Scientist: The target is a bacterial DUF7768 domain-containing protein: MKLIYVASPYAGDIEQNTAFARKACRHVMNEGHAFFAPHLLYPQLLDDSNPQERQAGLDMGLAMLPRCDELWCYGDRISHGMHLEIEEAARIGIPVRRVMEQENGFVIGRAKGTEPAEAPQQAMRMA

The starting binder is a nanobody, numbered sequentially rather than by an antibody scheme: EVQLVESGGGVVQPGRSLRLSCAASGFTISDYYMHWVRQAPGKGLEWIGNILTDGIKFYNPSLKSLVTISRDDSTNTLYLQMNSLRAEDTAIYYCARNLNEDNFVIVPTPDSLYWGKGTLVTVSS

Folding the sequences together gives this model.
């Protein structure tokens, strides 16, 4: 069981984006993992119309990213906020997967296999 | 046969710029997420950044101000431009491509990549 940081759109149509985020979190659970979804959590506790509280929520969400095993980004587009989350994950060495929605649900992105080249001999961690 | 061959490495003085090239064969470079990764002596792998199939780029924020990734589809070649080089930029620089089974992985693990041979950059007076 891994802990997955869930990234998906929030700003804009908040009701629709919140419903989508719940669907994404359910998909993480169905894959056998725990999740952390800061955009489902912090808006319930903070006044987004207050810029200082909004910034604190973003900072607190990102502070949890080092505790997560992977970031899964959901949706057909990558918002500015998601772009920042992805680059922060890269900075700290957290793998990032894009999850696409298709007719039969979410797909993490698989194709027919190709033989991999050998990785360099040193450590597997990126950082 | 899929191959990735890096070039442009060598000894360079601090403060200078250097452009690395990665010649790809056996596949069309614009069909895959393409990455640059480096490994300094005695250190782990450090992901530098990528360019996605639609041209979106992601960079390691620690390096973002120092590097630019580009792709020339007509020559099937990936580039890494590095500026204001310092001794800590001494490393083997690898070009890499996503595996087909991991084609949506934006920030990779080493086992999700097809690796090039690497080129050594030494930043020294």
């Amino acid at each position: 069981m891994k802990l997955i940081y869930v990234a998906s759109p929030y700003a804009g149509d908040i009701e629709q984006n919140t419903a989508f985020a719940r669907k994404a979190c359910r998909h993480v659970m169905n894959e056998g993992h725990a999740f952390f979804a800061p955009h489902l959590l912090y808006p319930q506790l903070l006044d987004d119309s207050n810029p200082q509280e909004r910034q604190a929520g973003l900072d607190m969400g990102l502070a949890m990213l080092p505790r997560c095993d992977e970031l899964w980004c959901y949706g057909d587009r990558i918002s500015h906020g998601m772009h920042l989350e992805i680059e922060e994950a890269a900075r700290i060495g957290i793998p990032v997967r894009r999850v696409m929605e298709q007719e039969n649900g979410f797909v993490i992105g698989r194709a027919k296999g190709t033989e991999p080249a050998e990785a360099p001999q040193q450590a597997m961690r990126m950082a | 046969e899929v191959q990735l061959v890096e070039s442009g490495g060598g000894v360079v003085q601090p403060g200078r710029s250097l452009r690395l090239s990665c010649a790809a064969s056996g596949f069309t470079i614009s069909d895959y997420y393409m990455h640059w990764v480096r490994q300094a002596p005695g250190k782990g792998l450090e992901w530098i950044g990528n360019i996605l199939t639609d041209g979106i780029k992601f960079y390691n924020p620690s390096l973002k101000s120092l590097v630019t990734i580009s792709r020339d589809d007509s020559t099937n070649t990936l580039y890494l431009q590095m500026n204001s080089l310092r001794a800590e930029d001494t490393a083997i620089y690898y070009c890499a491509r996503n595996l087909n089974e991991d084609n949506f992985v934006i920030v990779p693990t080493p086992d999700s990549l097809y690796w090039g041979k690497g080129t050594l950059v030494t930043v020294s007076s």

Where does it sit?

Colleague: Its CDR3 pairs backbone to backbone with a target strand at V96 and R98, while CDR2 meets the target helix carrying H83, I86 and E87. Structures and outcomes alike are computed, not measured, with each effect coming from a comparison of predicted interfaces.

Scientist: Binder F58 rests against target I78, H83, I86 and E87, and binder N103 grazes target G109. Before I order F58→I with N103→Q, does the pair hurt predicted binding?

Colleague: No, it's essentially neutral, so we keep the starting design. I58 holds only target I86, while Q103 hydrogen-bonds to target R110, possibly offsetting the loss.

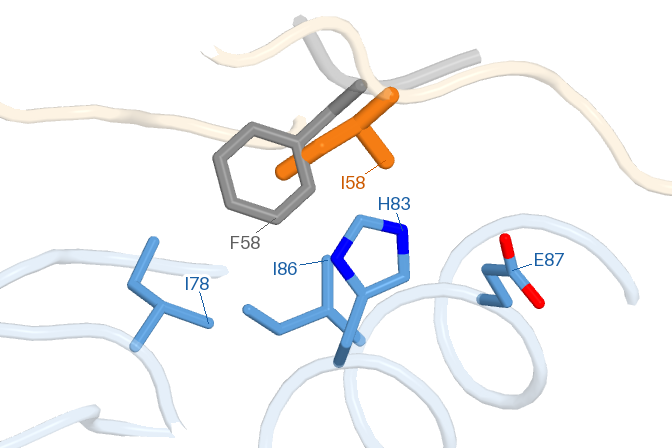
F58→I, with the old side chain gray, the new orange, and target I78, H83, I86 and E87 blue. Only one of the repeated predictions is pictured each time, with dashes for its possible hydrogen bonds; a bond that most other predictions lack is treated as absent in the text.

Scientist: Binder P110 touches target M124. Is P110→L a predicted improvement?

Colleague: Yes, and it carries forward. L110 has no steady target contact, but binder N103 gains a hydrogen bond to target R110's backbone. The benefit may come indirectly, through loop shape.

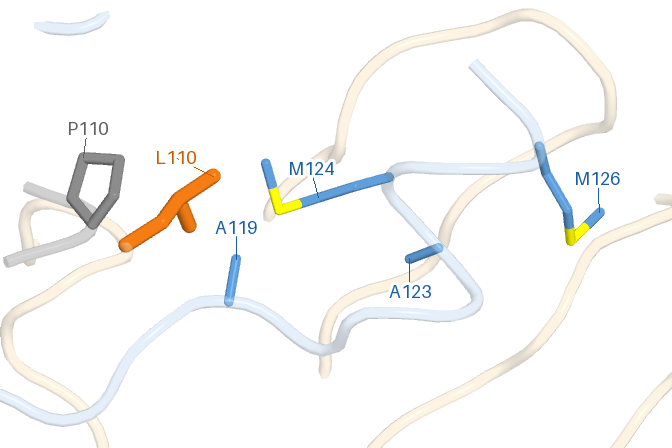
P110→L with target A119, A123, M124 and M126.

Scientist: Binder F104 lies against target R98, M100 and G109. Is the F104→H variant predicted to bind more strongly?

Colleague: No, more weakly. H104 keeps the backbone bond to target R98 and touches I108 and G109 in a shifted pose. A smaller, more polar ring probably packs less well.

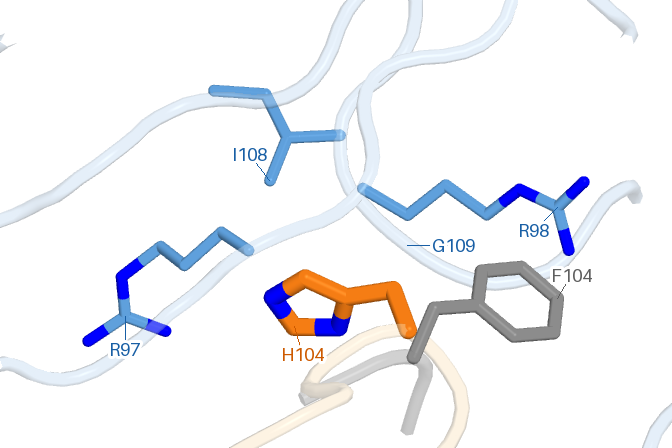
F104→H, the old binder laid onto the new pose, with target R97, R98, I108 and G109.

Scientist: Near that same F104, binder I106 contacts target I86, V96 and R98. Is predicted binding lower or higher after F104→W with I106→Y?

Colleague: Lower. Y106 also reaches target C73 and I78, but W104 stops packing against target R98 and the pose moves. One or both larger rings may crowd the site.

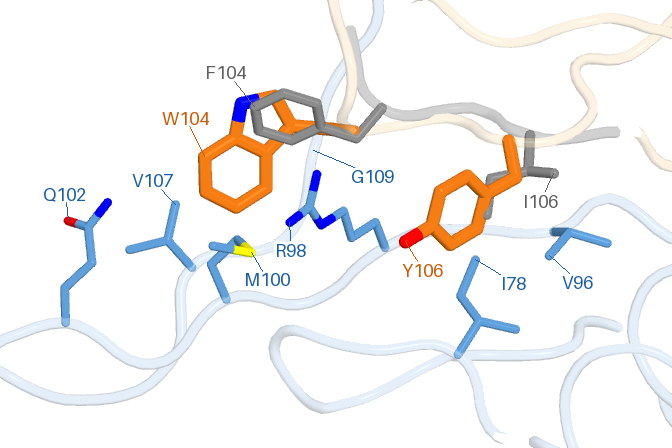
F104→W and I106→Y with target I78, V96, R98, M100 and G109.

Scientist: Binder D102 forms a salt bridge with target K112, and binder T109 touches target P95. Does D102→Y with T109→I hurt?

Colleague: Yes, predicted binding suffers badly. I109 still meets P95, but Y102 only brushes target G109. Losing the charge pair is a plausible cause, though neither mutation is isolated.

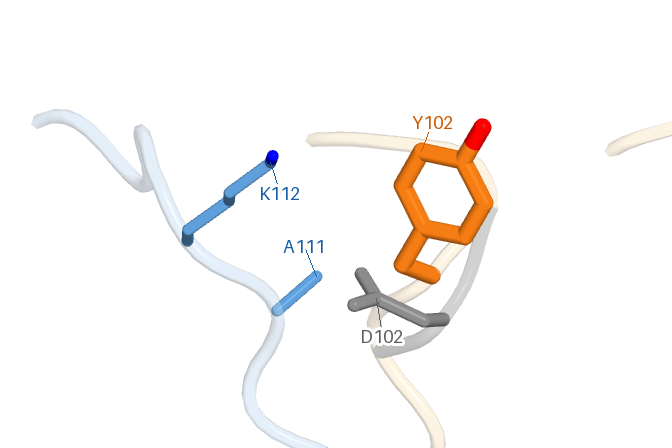
D102→Y with target A111 and K112.

Scientist: Binder Y59's backbone hydrogen-bonds to target E87. Does Y59→K, with D102→I at the salt bridge, improve on the best design so far?

Colleague: No, it's a large predicted step backward. No reliable pose emerges, so contacts cannot explain it.

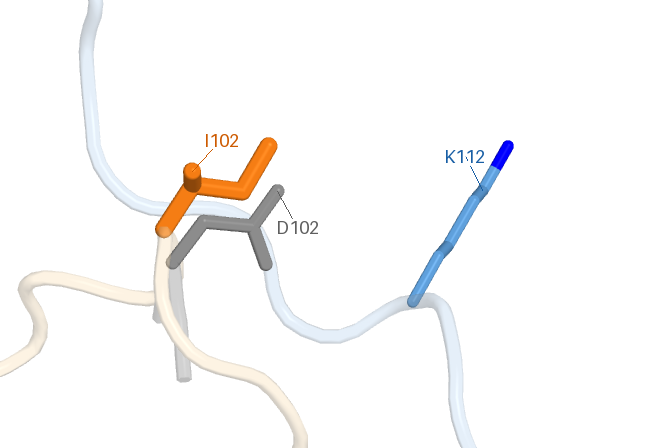
D102→I with target K112.

Scientist: Binder N100 hydrogen-bonds to target K112's backbone, and binder V107 nestles against target A90, P95 and V96. Does N100→E with V107→R strengthen predicted binding?

Colleague: No, it's predicted to be far weaker. R107 adds a hydrogen bond to target A90's backbone, but E100 loses steady contact. Either new charge could be unwelcome.

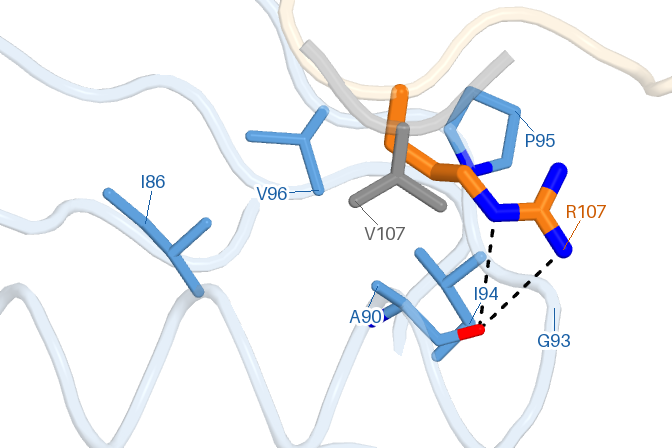
V107→R with target I86, A90, P95 and V96.

Scientist: Take binder F58 on the target helix and binder D102 in its salt bridge. Is modelled binding lower or higher after F58→M with D102→N?

Colleague: Much lower. M58 keeps target I78, H83 and I86 but loses E87, and N102 has no lasting contact. The missing ring and missing charge may both matter.

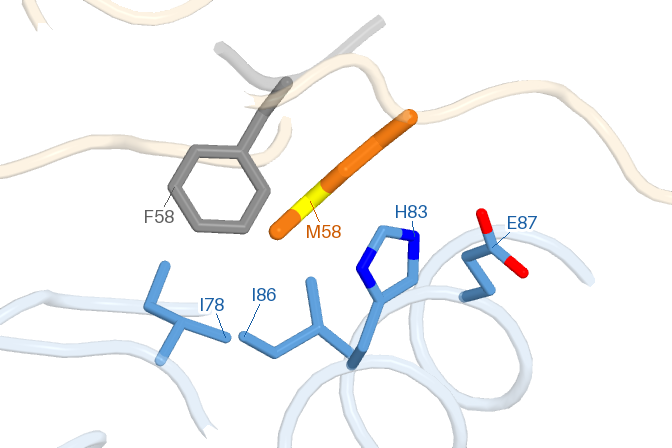
F58→M with target I78, H83, I86 and E87.

Scientist: Binder L113 only skims target A117. Before I order L113→I, does it hurt?

Colleague: Yes, predicted binding suffers. I113 makes no steady contact and the pose shifts. Branching nearer the backbone might disturb CDR3's base.

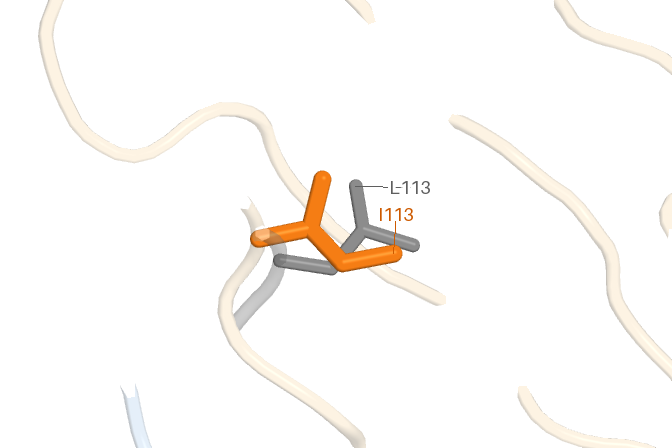
L113→I, with no target residue close enough to draw.

Scientist: Return to binder N100, on target K112, and binder V107, on target A90, P95 and V96. Is N100→D with V107→I an improvement?

Colleague: No, a predicted step backward. I107 trades target P95 for I86, while D100 loses K112 and just grazes target R110. The lost hydrogen bond may matter, but this round cannot separate the mutations.

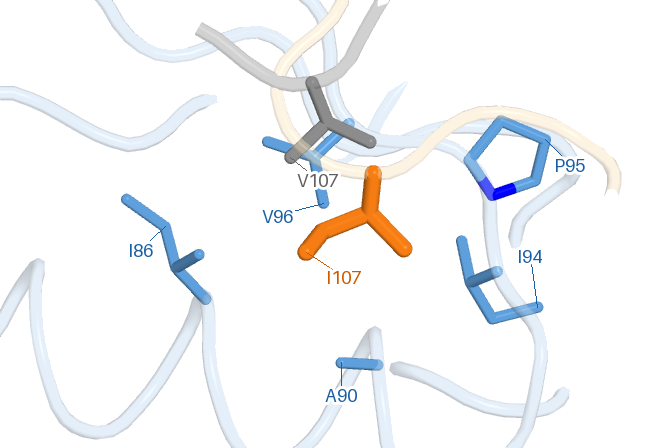
V107→I with target I86, A90, P95 and V96.

Scientist: Does N100→D alone, at that K112 contact, give a stronger predicted binder?

Colleague: No, a weaker one in the model, so it could account for the previous round. D100 has no stable contact. Asparagine's amide can donate a hydrogen bond, which may be why neither aspartate nor glutamate replaces it.

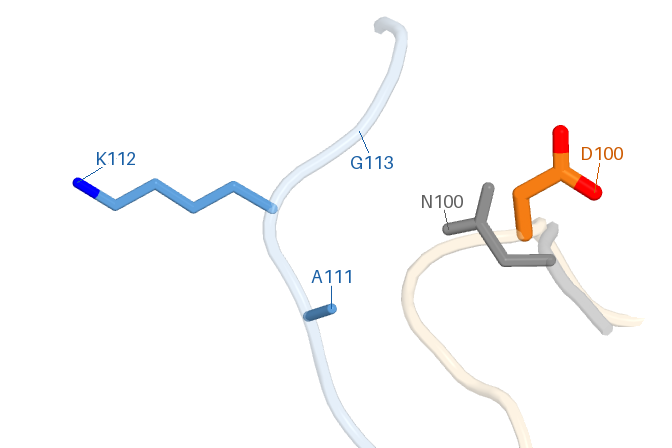
N100→D with target A111, K112 and G113.

Scientist: Binder F58 spans target I78 and the helix. Is predicted binding lower or higher after F58→A?

Colleague: Far lower. A58 hardly reaches target I86 and E87. This patch seems to need hydrophobic bulk, which isoleucine partly supplies.

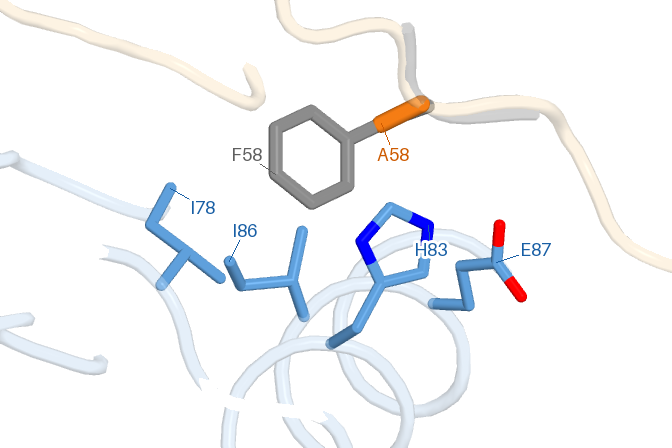
F58→A with target I78, H83, I86 and E87.

Scientist: Does binder L113→D hurt, given leucine's faint contact with target A117?

Colleague: Yes, predicted binding suffers severely, with no dependable pose to interpret. Since isoleucine also loses, leucine may support the nanobody's own structure.

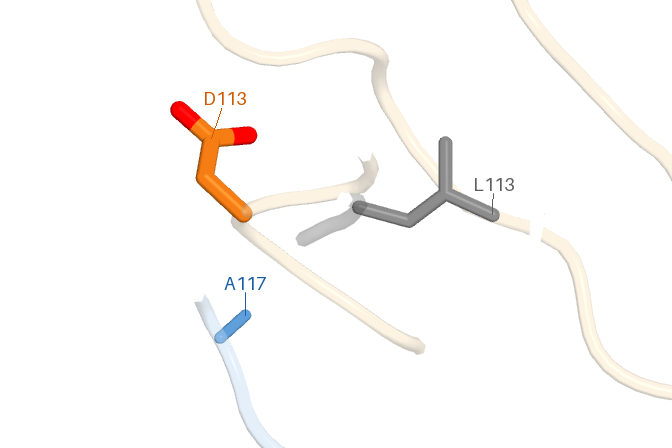
L113→D, laid onto the earlier design's pose, with target A117.

Scientist: Binder N103 hydrogen-bonds to target R110's backbone, while binder S112 has no steady target partner. Is N103→K with S112→E an improvement?

Colleague: Yes, a predicted improvement, and both carry forward. The pose shifts, K103 merely brushes target R98, and E112 lacks steady contact. The contacts don't explain the gain, but the R110 bond appears dispensable.

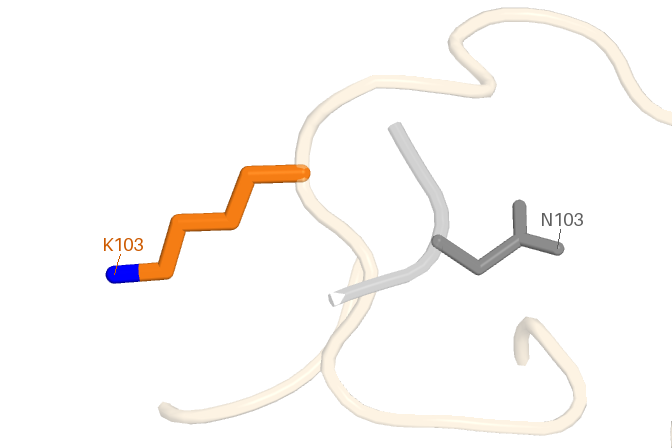
N103→K, the old binder laid onto the new pose, with no target residue close enough to draw.

Scientist: Binder V107 now touches target A90 and V96, pairing with V96's backbone. Is the V107→F variant expected to bind more strongly?

Colleague: No, far more weakly in the prediction. F107 adds contacts with target I86 and T114 but loses that backbone bond. The ring probably pushes the paired strands out of alignment.

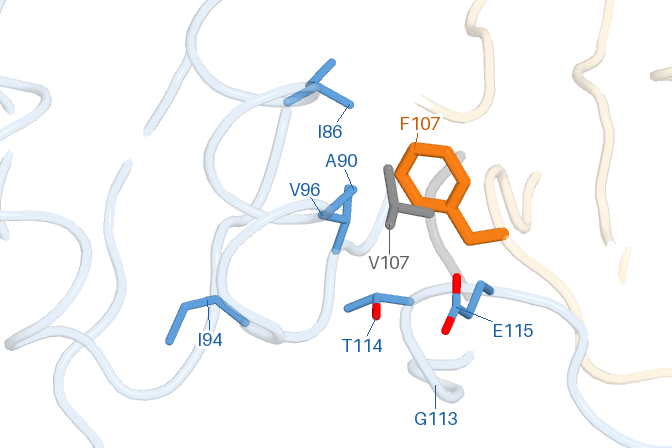
V107→F with target I86, A90, V96 and T114.

Scientist: Next to that valine, binder I106 meets target I86, V96 and R98. Is predicted binding lower or higher after I106→L with V107→I?

Colleague: Higher, and both are kept. L106 retains those partners, I107 adds target I86, and both keep their backbone bonds to V96. Modest reshaping plausibly improves the fit, though neither mutation earns the credit alone.

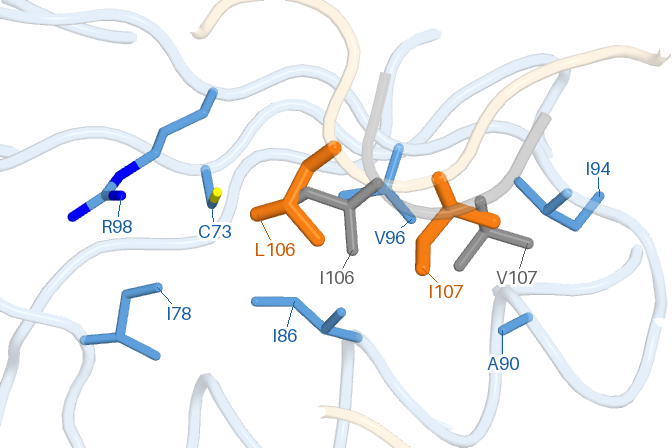
I106→L and V107→I with target I86, A90, V96 and R98.

Scientist: Which design is best overall?

Colleague: The one carrying N103→K, I106→L, V107→I, P110→L and S112→E. It ranks far above the start, with a confidently predicted interface: EVQLVESGGGVVQPGRSLRLSCAASGFTISDYYMHWVRQAPGKGLEWIGNILTDGIKFYNPSLKSLVTISRDDSTNTLYLQMNSLRAEDTAIYYCARNLNEDKFVLIPTLDELYWGKGTLVTVSS

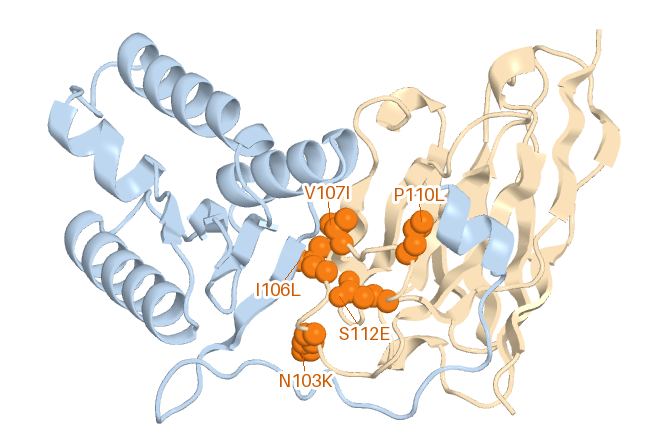
The final complex, with the target pale blue, the binder pale orange, and side chains that differ from the start as orange spheres.

Scientist: So what does this target want from a binder?

Colleague: The predictions favor a CDR3 paired with the target backbone at V96 and R98, with phenylalanine at binder 104 and medium aliphatic side chains at 106 and 107. Against the target helix they favor a bulky hydrophobic residue such as binder F58. Salt bridges accompany this packing in the final model, from binder K64 to target E87 and from binder E112 to target R97.

They also favor keeping binder N100, L110, L113 and probably D102, although D102 only ever changes alongside another residue. They disfavor alanine at 58, histidine at 104, acids at 100 or 113, larger rings at 104 and 106 together, and an aromatic ring at 107.